Q: How does a small helical binder grip a surface made mostly of loops? This site on the bacterial lipoprotein LppC mixes exposed backbone groups, which need well-placed hydrogen-bond partners, with hydrophobic and charged side chains.

The target sequence is: MELSSSAFEHASSIPAKYTCDGDNINPPLSISNVPHGAKCLVLIMDDPDVPRNLRPDGMYDHWIIFNMPPDLKEIPEGHEPPGIHGKTTAGGTRYVGPCPPDREHRYFFKLYALDTLLTLPAKASKLEVQKNMEGHILAQAELMGLYARS

The starting minibinder, 71 residues long, is: QRNYSAEELFYMKMLTKQAYERAKGGKKKDIEEFIRKGKKLYEAVKNSDAEIDEEFKEFAKEMYEKAKKLQ

A: It lays its first helix across the site and meets a glycine-rich stretch of the target with a loop of its own. All structures and changes in binding here come from computation, not measurement. Each mutant is compared with the reference, the best design so far.

Q: What does changing Gln18 to Leu in the binder's first helix do?

A: Predicted binding is reduced. Gln18 hydrogen-bonds to the backbone of target Asn53, which a leucine side chain cannot do. The mutant cannot be placed reliably on the target, though, so the cause is uncertain.

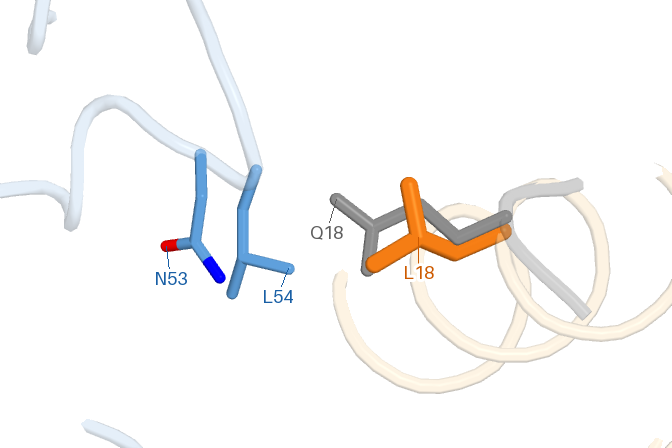
Binder Gln18 (gray) to Leu (orange), with target Asn53 and Leu54 in blue. In every panel, a dashed line is a polar contact in that particular model; the text follows the consensus of the predictions, so the two can differ.

Q: And Glu7 to Asp, in the same helix?

A: This is predicted to be severely damaging. Glu7 rests against target Tyr60 and Cys99 and hydrogen-bonds to the latter's backbone. Aspartate keeps the charge but may be too short to reach, although there is no dependable model of the complex to confirm that.

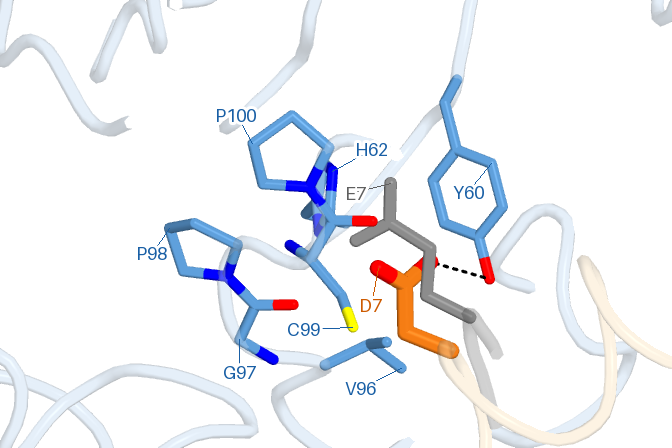
Binder Glu7 to Asp, with target Tyr60, His62 and Cys99.

Q: What about Ser5 to Asn, just before that helix?

A: The substitution is predicted to be advantageous, and this mutant becomes the reference. Serine only grazes the target, whereas asparagine settles against target Cys20 and Asn24, hydrogen-bonding to Asn24 and the Gly97 backbone. The longer amide seems to bridge a gap. Elsewhere, binder Glu7 gains a hydrogen bond to target His62, and binder Asp53 a backbone bond to target Ala90.

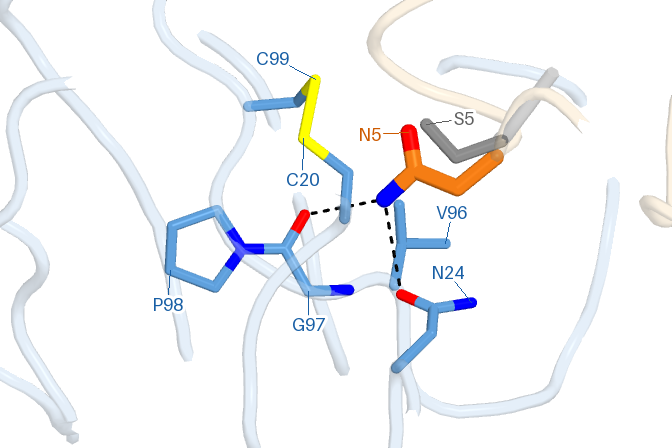
Binder Ser5 to Asn, with target Cys20, Asn24 and Gly97.

Q: How does Gln18 to Arg fare?

A: Predicted binding is improved, so Arg18 is carried forward. Arginine lies against target Asn53 instead of bonding to its backbone. A long, flexible side chain may suit this edge of the interface, but that exchange does not clearly explain the gain.

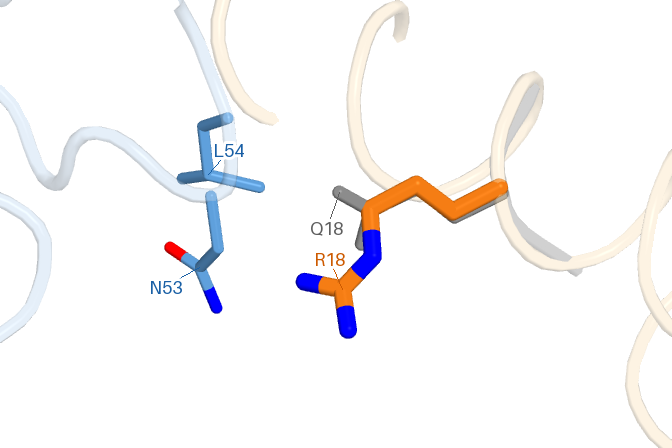
Binder Gln18 to Arg, beside target Asn53 and Leu54.

Q: In the binder's loop, what follows from Glu51 to Trp?

A: Predicted binding is sharply reduced. Glutamate hydrogen-bonds to the backbone of target Thr93 and Arg94, while tryptophan gives that up to lie on target Ala90, Gly91 and Gly92. Binder Glu7, Phe10 and Asp53 also lose contacts, suggesting that the bulky ring disturbs the wider fit.

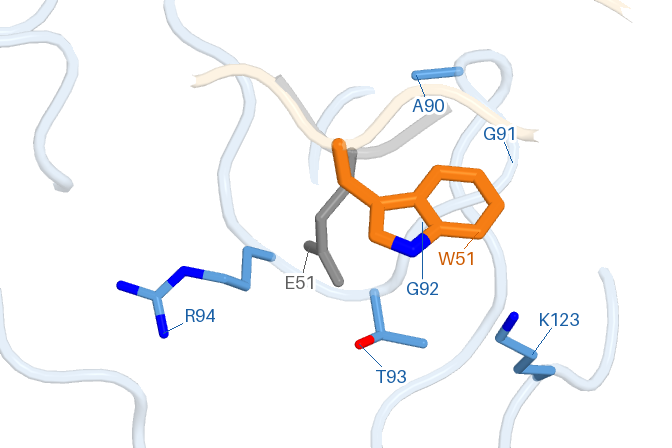
Binder Glu51 to Trp, with the target stretch from Ala90 to Arg94.

Q: And nearby, Asp53 to Glu?

A: It is predicted to be very damaging. Contact with target Gly91 survives, but the backbone-to-backbone hydrogen bond with target Ala90 goes, and binder Phe10 leaves target Thr89. The extra methylene may shift how the loop sits.

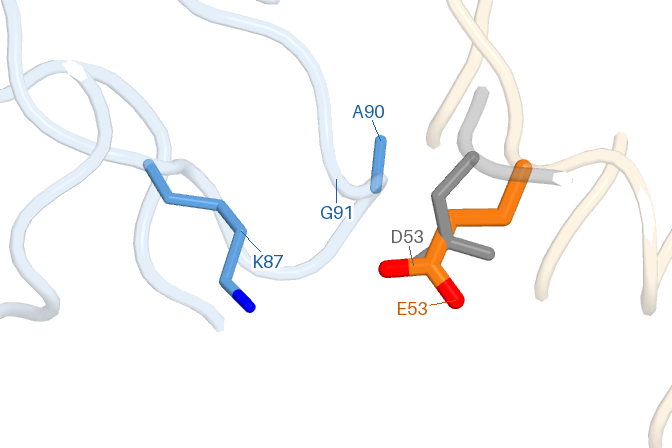
Binder Asp53 to Glu, near target Ala90 and Gly91.

Q: What happens with Glu7 to Gln?

A: This is predicted to be tolerated, with no gain, so the reference keeps Glu7. Glutamine preserves the hydrogen bonds to target His62 and the Cys99 backbone, adds a backbone hydrogen bond with target Tyr60, and removes a negative charge near target Asp47. Reach and hydrogen bonding appear to matter more than charge here.

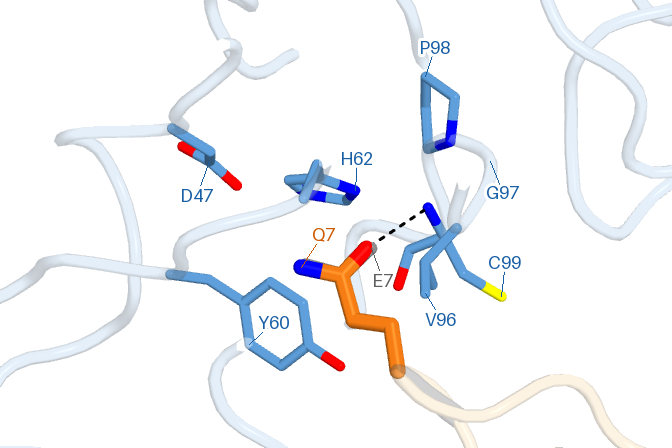
Binder Glu7 to Gln, among target Asp47, Tyr60, His62 and Cys99.

Q: What about shortening Glu51 to Asp?

A: Predicted binding is improved, and Asp51 joins the reference. It retains the bonds to the backbone of target Thr93 and Arg94, adding a salt bridge with that arginine and a backbone-to-backbone bond with target Gly92. The shorter side chain probably lets the loops draw closer.

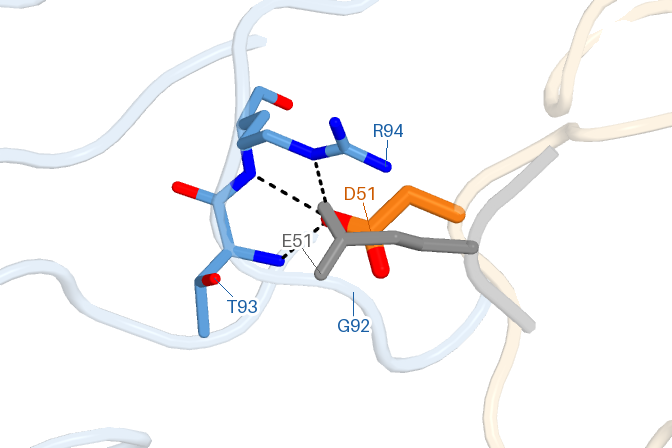
Binder Glu51 to Asp, with target Gly92, Thr93 and Arg94.

Q: And from there, Asp51 to His?

A: That substitution is predicted to be highly damaging. Histidine still hydrogen-bonds with target Gly92 and Arg94, but loses the salt bridge and the bonds to the target's Thr93 and Arg94 backbone. A largely neutral ring seems a poor stand-in for a compact carboxylate.

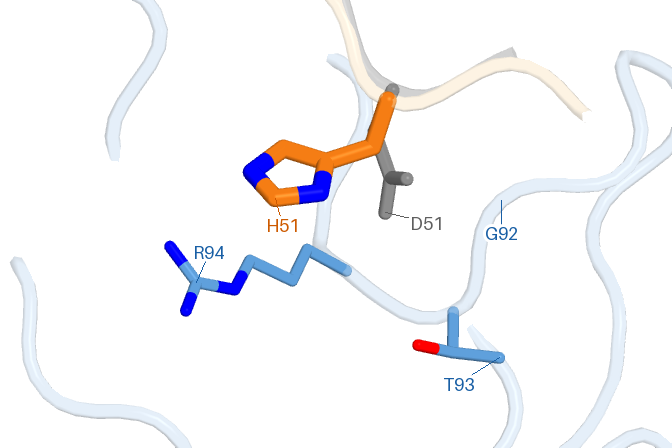
Binder Asp51 to His, with target Gly92, Thr93 and Arg94.

Q: Back in the first helix, what does Ala6 to Leu do?

A: Predicted binding is greatly reduced. Alanine's methyl group sits against target Val96, where leucine may not have room. This remains a guess, since the mutant has no trustworthy bound arrangement.

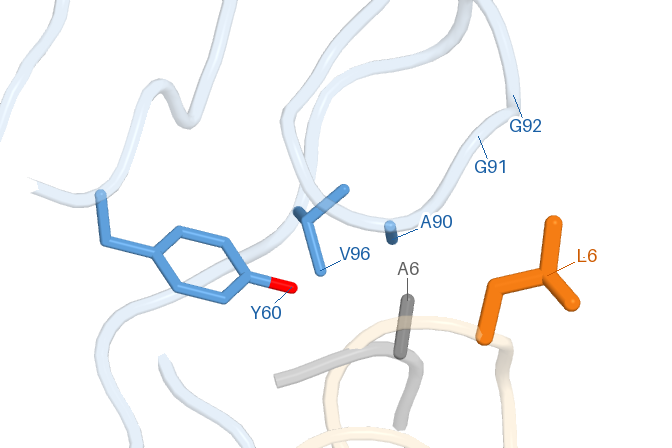
Binder Ala6 to Leu, near target Tyr60, Ala90 and Val96.

Q: How about Glu7 to Tyr?

A: It is predicted to be damaging. Tyrosine hydrogen-bonds to target Asp47 and still touches target Tyr60, His62 and Cys99, but the bond to the Cys99 backbone disappears, and binder Asn5 loses its packing against target Asn24. The new bond apparently does not repay those losses.

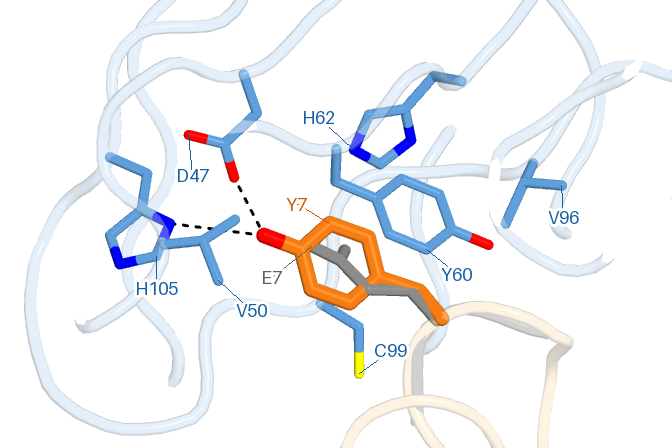
Binder Glu7 to Tyr, among target Asp47, Tyr60, His62 and Cys99.

Q: What comes of Asp53 to Ile in the binder's loop?

A: Predicted binding is much reduced. Like glutamate, isoleucine touches target Gly91 but loses the backbone bond with target Ala90, which here also parts from binder Phe56. Aspartate may support a loop shape that neither replacement maintains.

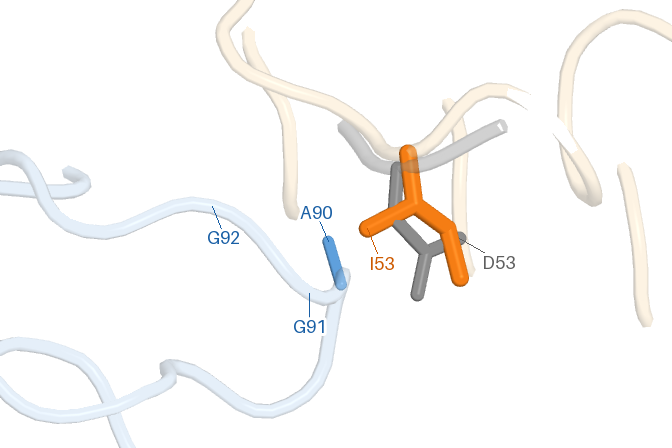
Binder Asp53 to Ile, beside target Ala90, Gly91 and Gly92.

Q: And Ala6 to Asp?

A: This is predicted to be damaging. Aspartate still meets target Val96, but neighbouring binder Asn5 no longer nestles against target Asn24. Added size and charge probably sit poorly beside a hydrophobic valine.

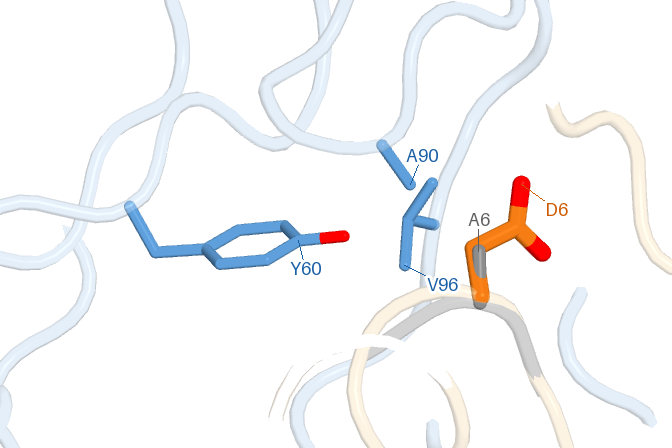
Binder Ala6 to Asp, near target Tyr60, Ala90 and Val96.

Q: What is the effect of Arg18 to His?

A: Predicted binding is strongly reduced. In the current reference, arginine only brushes target Asn53 and Leu54, and histidine makes no lasting contact. So small a difference does not account for so large a loss.

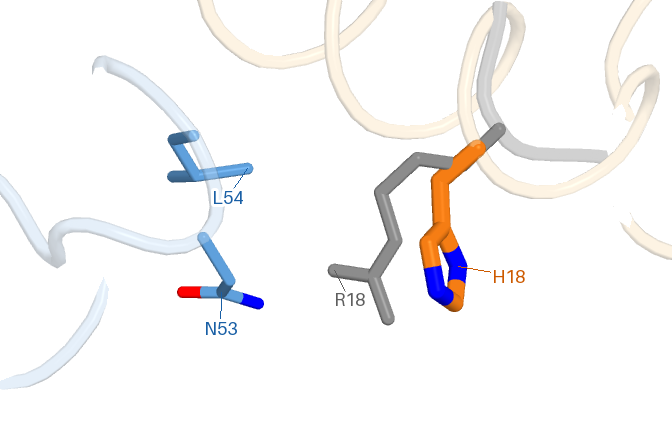
Binder Arg18 to His, with target Asn53 and Leu54.

Q: And Arg18 to Thr?

A: Threonine is predicted to be tolerated, though Arg18 stays. It has no persistent hold on the target either, so lost contact alone cannot explain the histidine result.

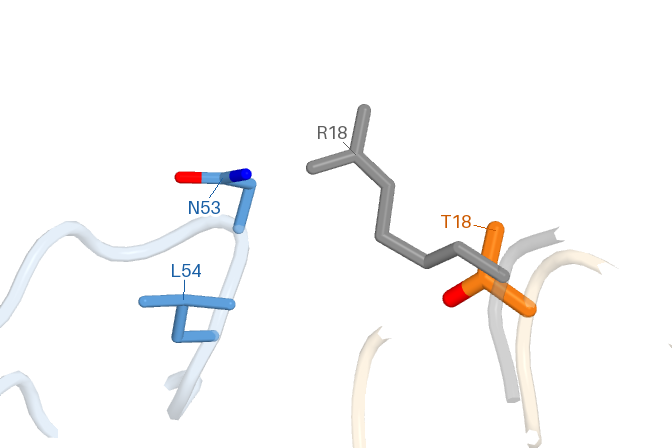
Binder Arg18 to Thr, with target Asn53 and Leu54.

Q: What about Arg18 to Asn?

A: Predicted binding is essentially unchanged, and the reference stands. Asparagine hydrogen-bonds to the backbone of target Asn53, as glutamine does in the starting design, so that bond seems to add little by itself.

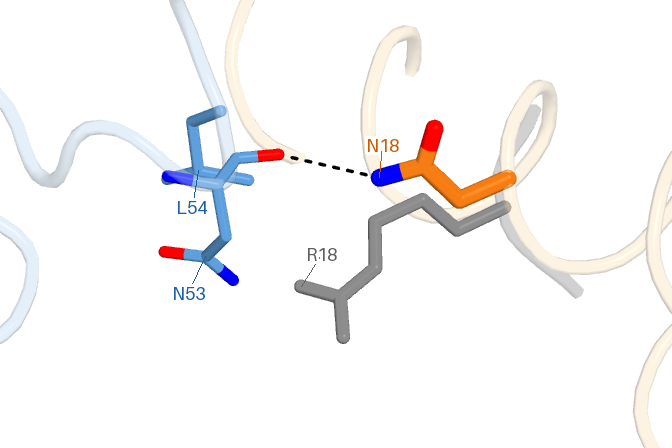
Binder Arg18 to Asn, with target Asn53 and Leu54.

Q: One helical turn earlier, how does Met14 to Val fare?

A: It is predicted to be advantageous, and Val14 enters the reference. Both side chains touch target Leu54, but binder Phe10 now reaches target Ala90, binder Arg18 bonds to the target's Asn53 backbone, and binder Arg2 is no longer near the like charge of target Arg149. The smaller hydrophobic group may let the helix seat better.

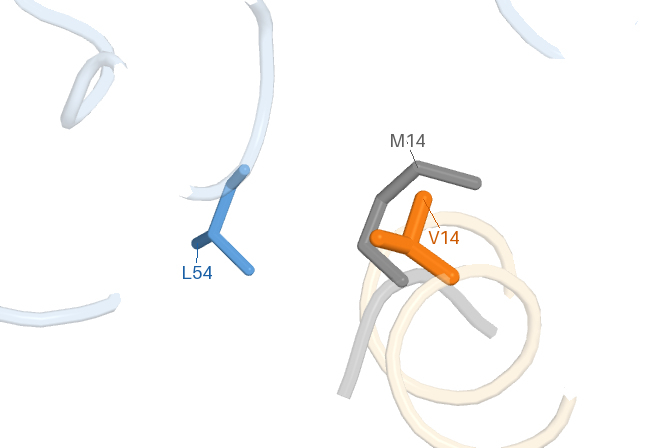
Binder Met14 to Val, beside target Leu54.

Q: And Glu7 to Leu?

A: Leucine is predicted to be severely damaging. It keeps contact with target Tyr60 and Cys99 but loses the hydrogen bonds to both. Binder Arg2 also returns toward target Arg149, and binder Phe56 leaves target Ala90. Hydrophobic contact alone seems insufficient here.

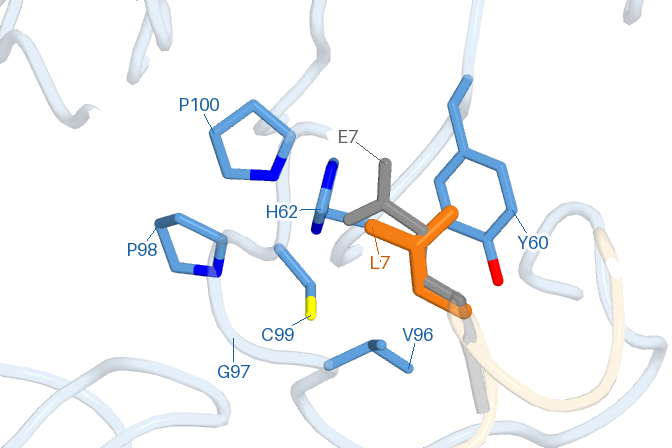
Binder Glu7 to Leu, with target Tyr60, His62 and Cys99.

Q: Which design is best overall?

A: The one combining Ser5 to Asn, Met14 to Val, Gln18 to Arg and Glu51 to Asp. Its predicted binding is greatly improved over the start, and its interface is modelled with confidence.

Its sequence is: QRNYNAEELFYMKVLTKRAYERAKGGKKKDIEEFIRKGKKLYEAVKNSDADIDEEFKEFAKEMYEKAKKLQ

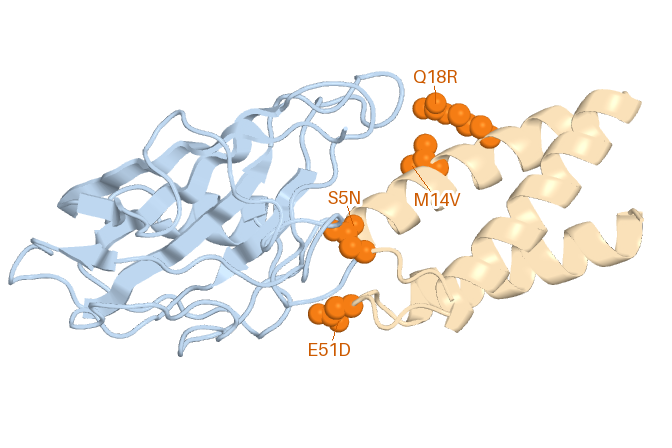
The final complex, with the target pale blue, the binder pale orange and the substituted side chains as orange spheres.

Q: So what does this target want from a binder?

A: The predictions favour polar side chains of just the length to meet the target's backbone: Asn5 for target Gly97, glutamate or glutamine at position 7 for target Cys99, and Asp51 for target Thr93 and Arg94, where it also forms a salt bridge. They favour keeping binder Asp53, perhaps for loop shape, and compact hydrophobic groups, with Ala6 on target Val96 and Val14 on target Leu54.

Binder Phe10, Tyr11, Leu15 and Phe56 supply further modelled packing, and Glu8 pairs with target Arg149, though no mutant tests them. Binder position 18 accepts arginine, threonine or asparagine.

The predictions disfavour leucine or aspartate at binder position 6; aspartate, leucine or tyrosine at 7; leucine or histidine at 18; aromatic rings at 51; and glutamate or isoleucine at 53. Even swapping aspartate and glutamate matters: the modelled site prefers the longer at 7 and the shorter at 51 and 53.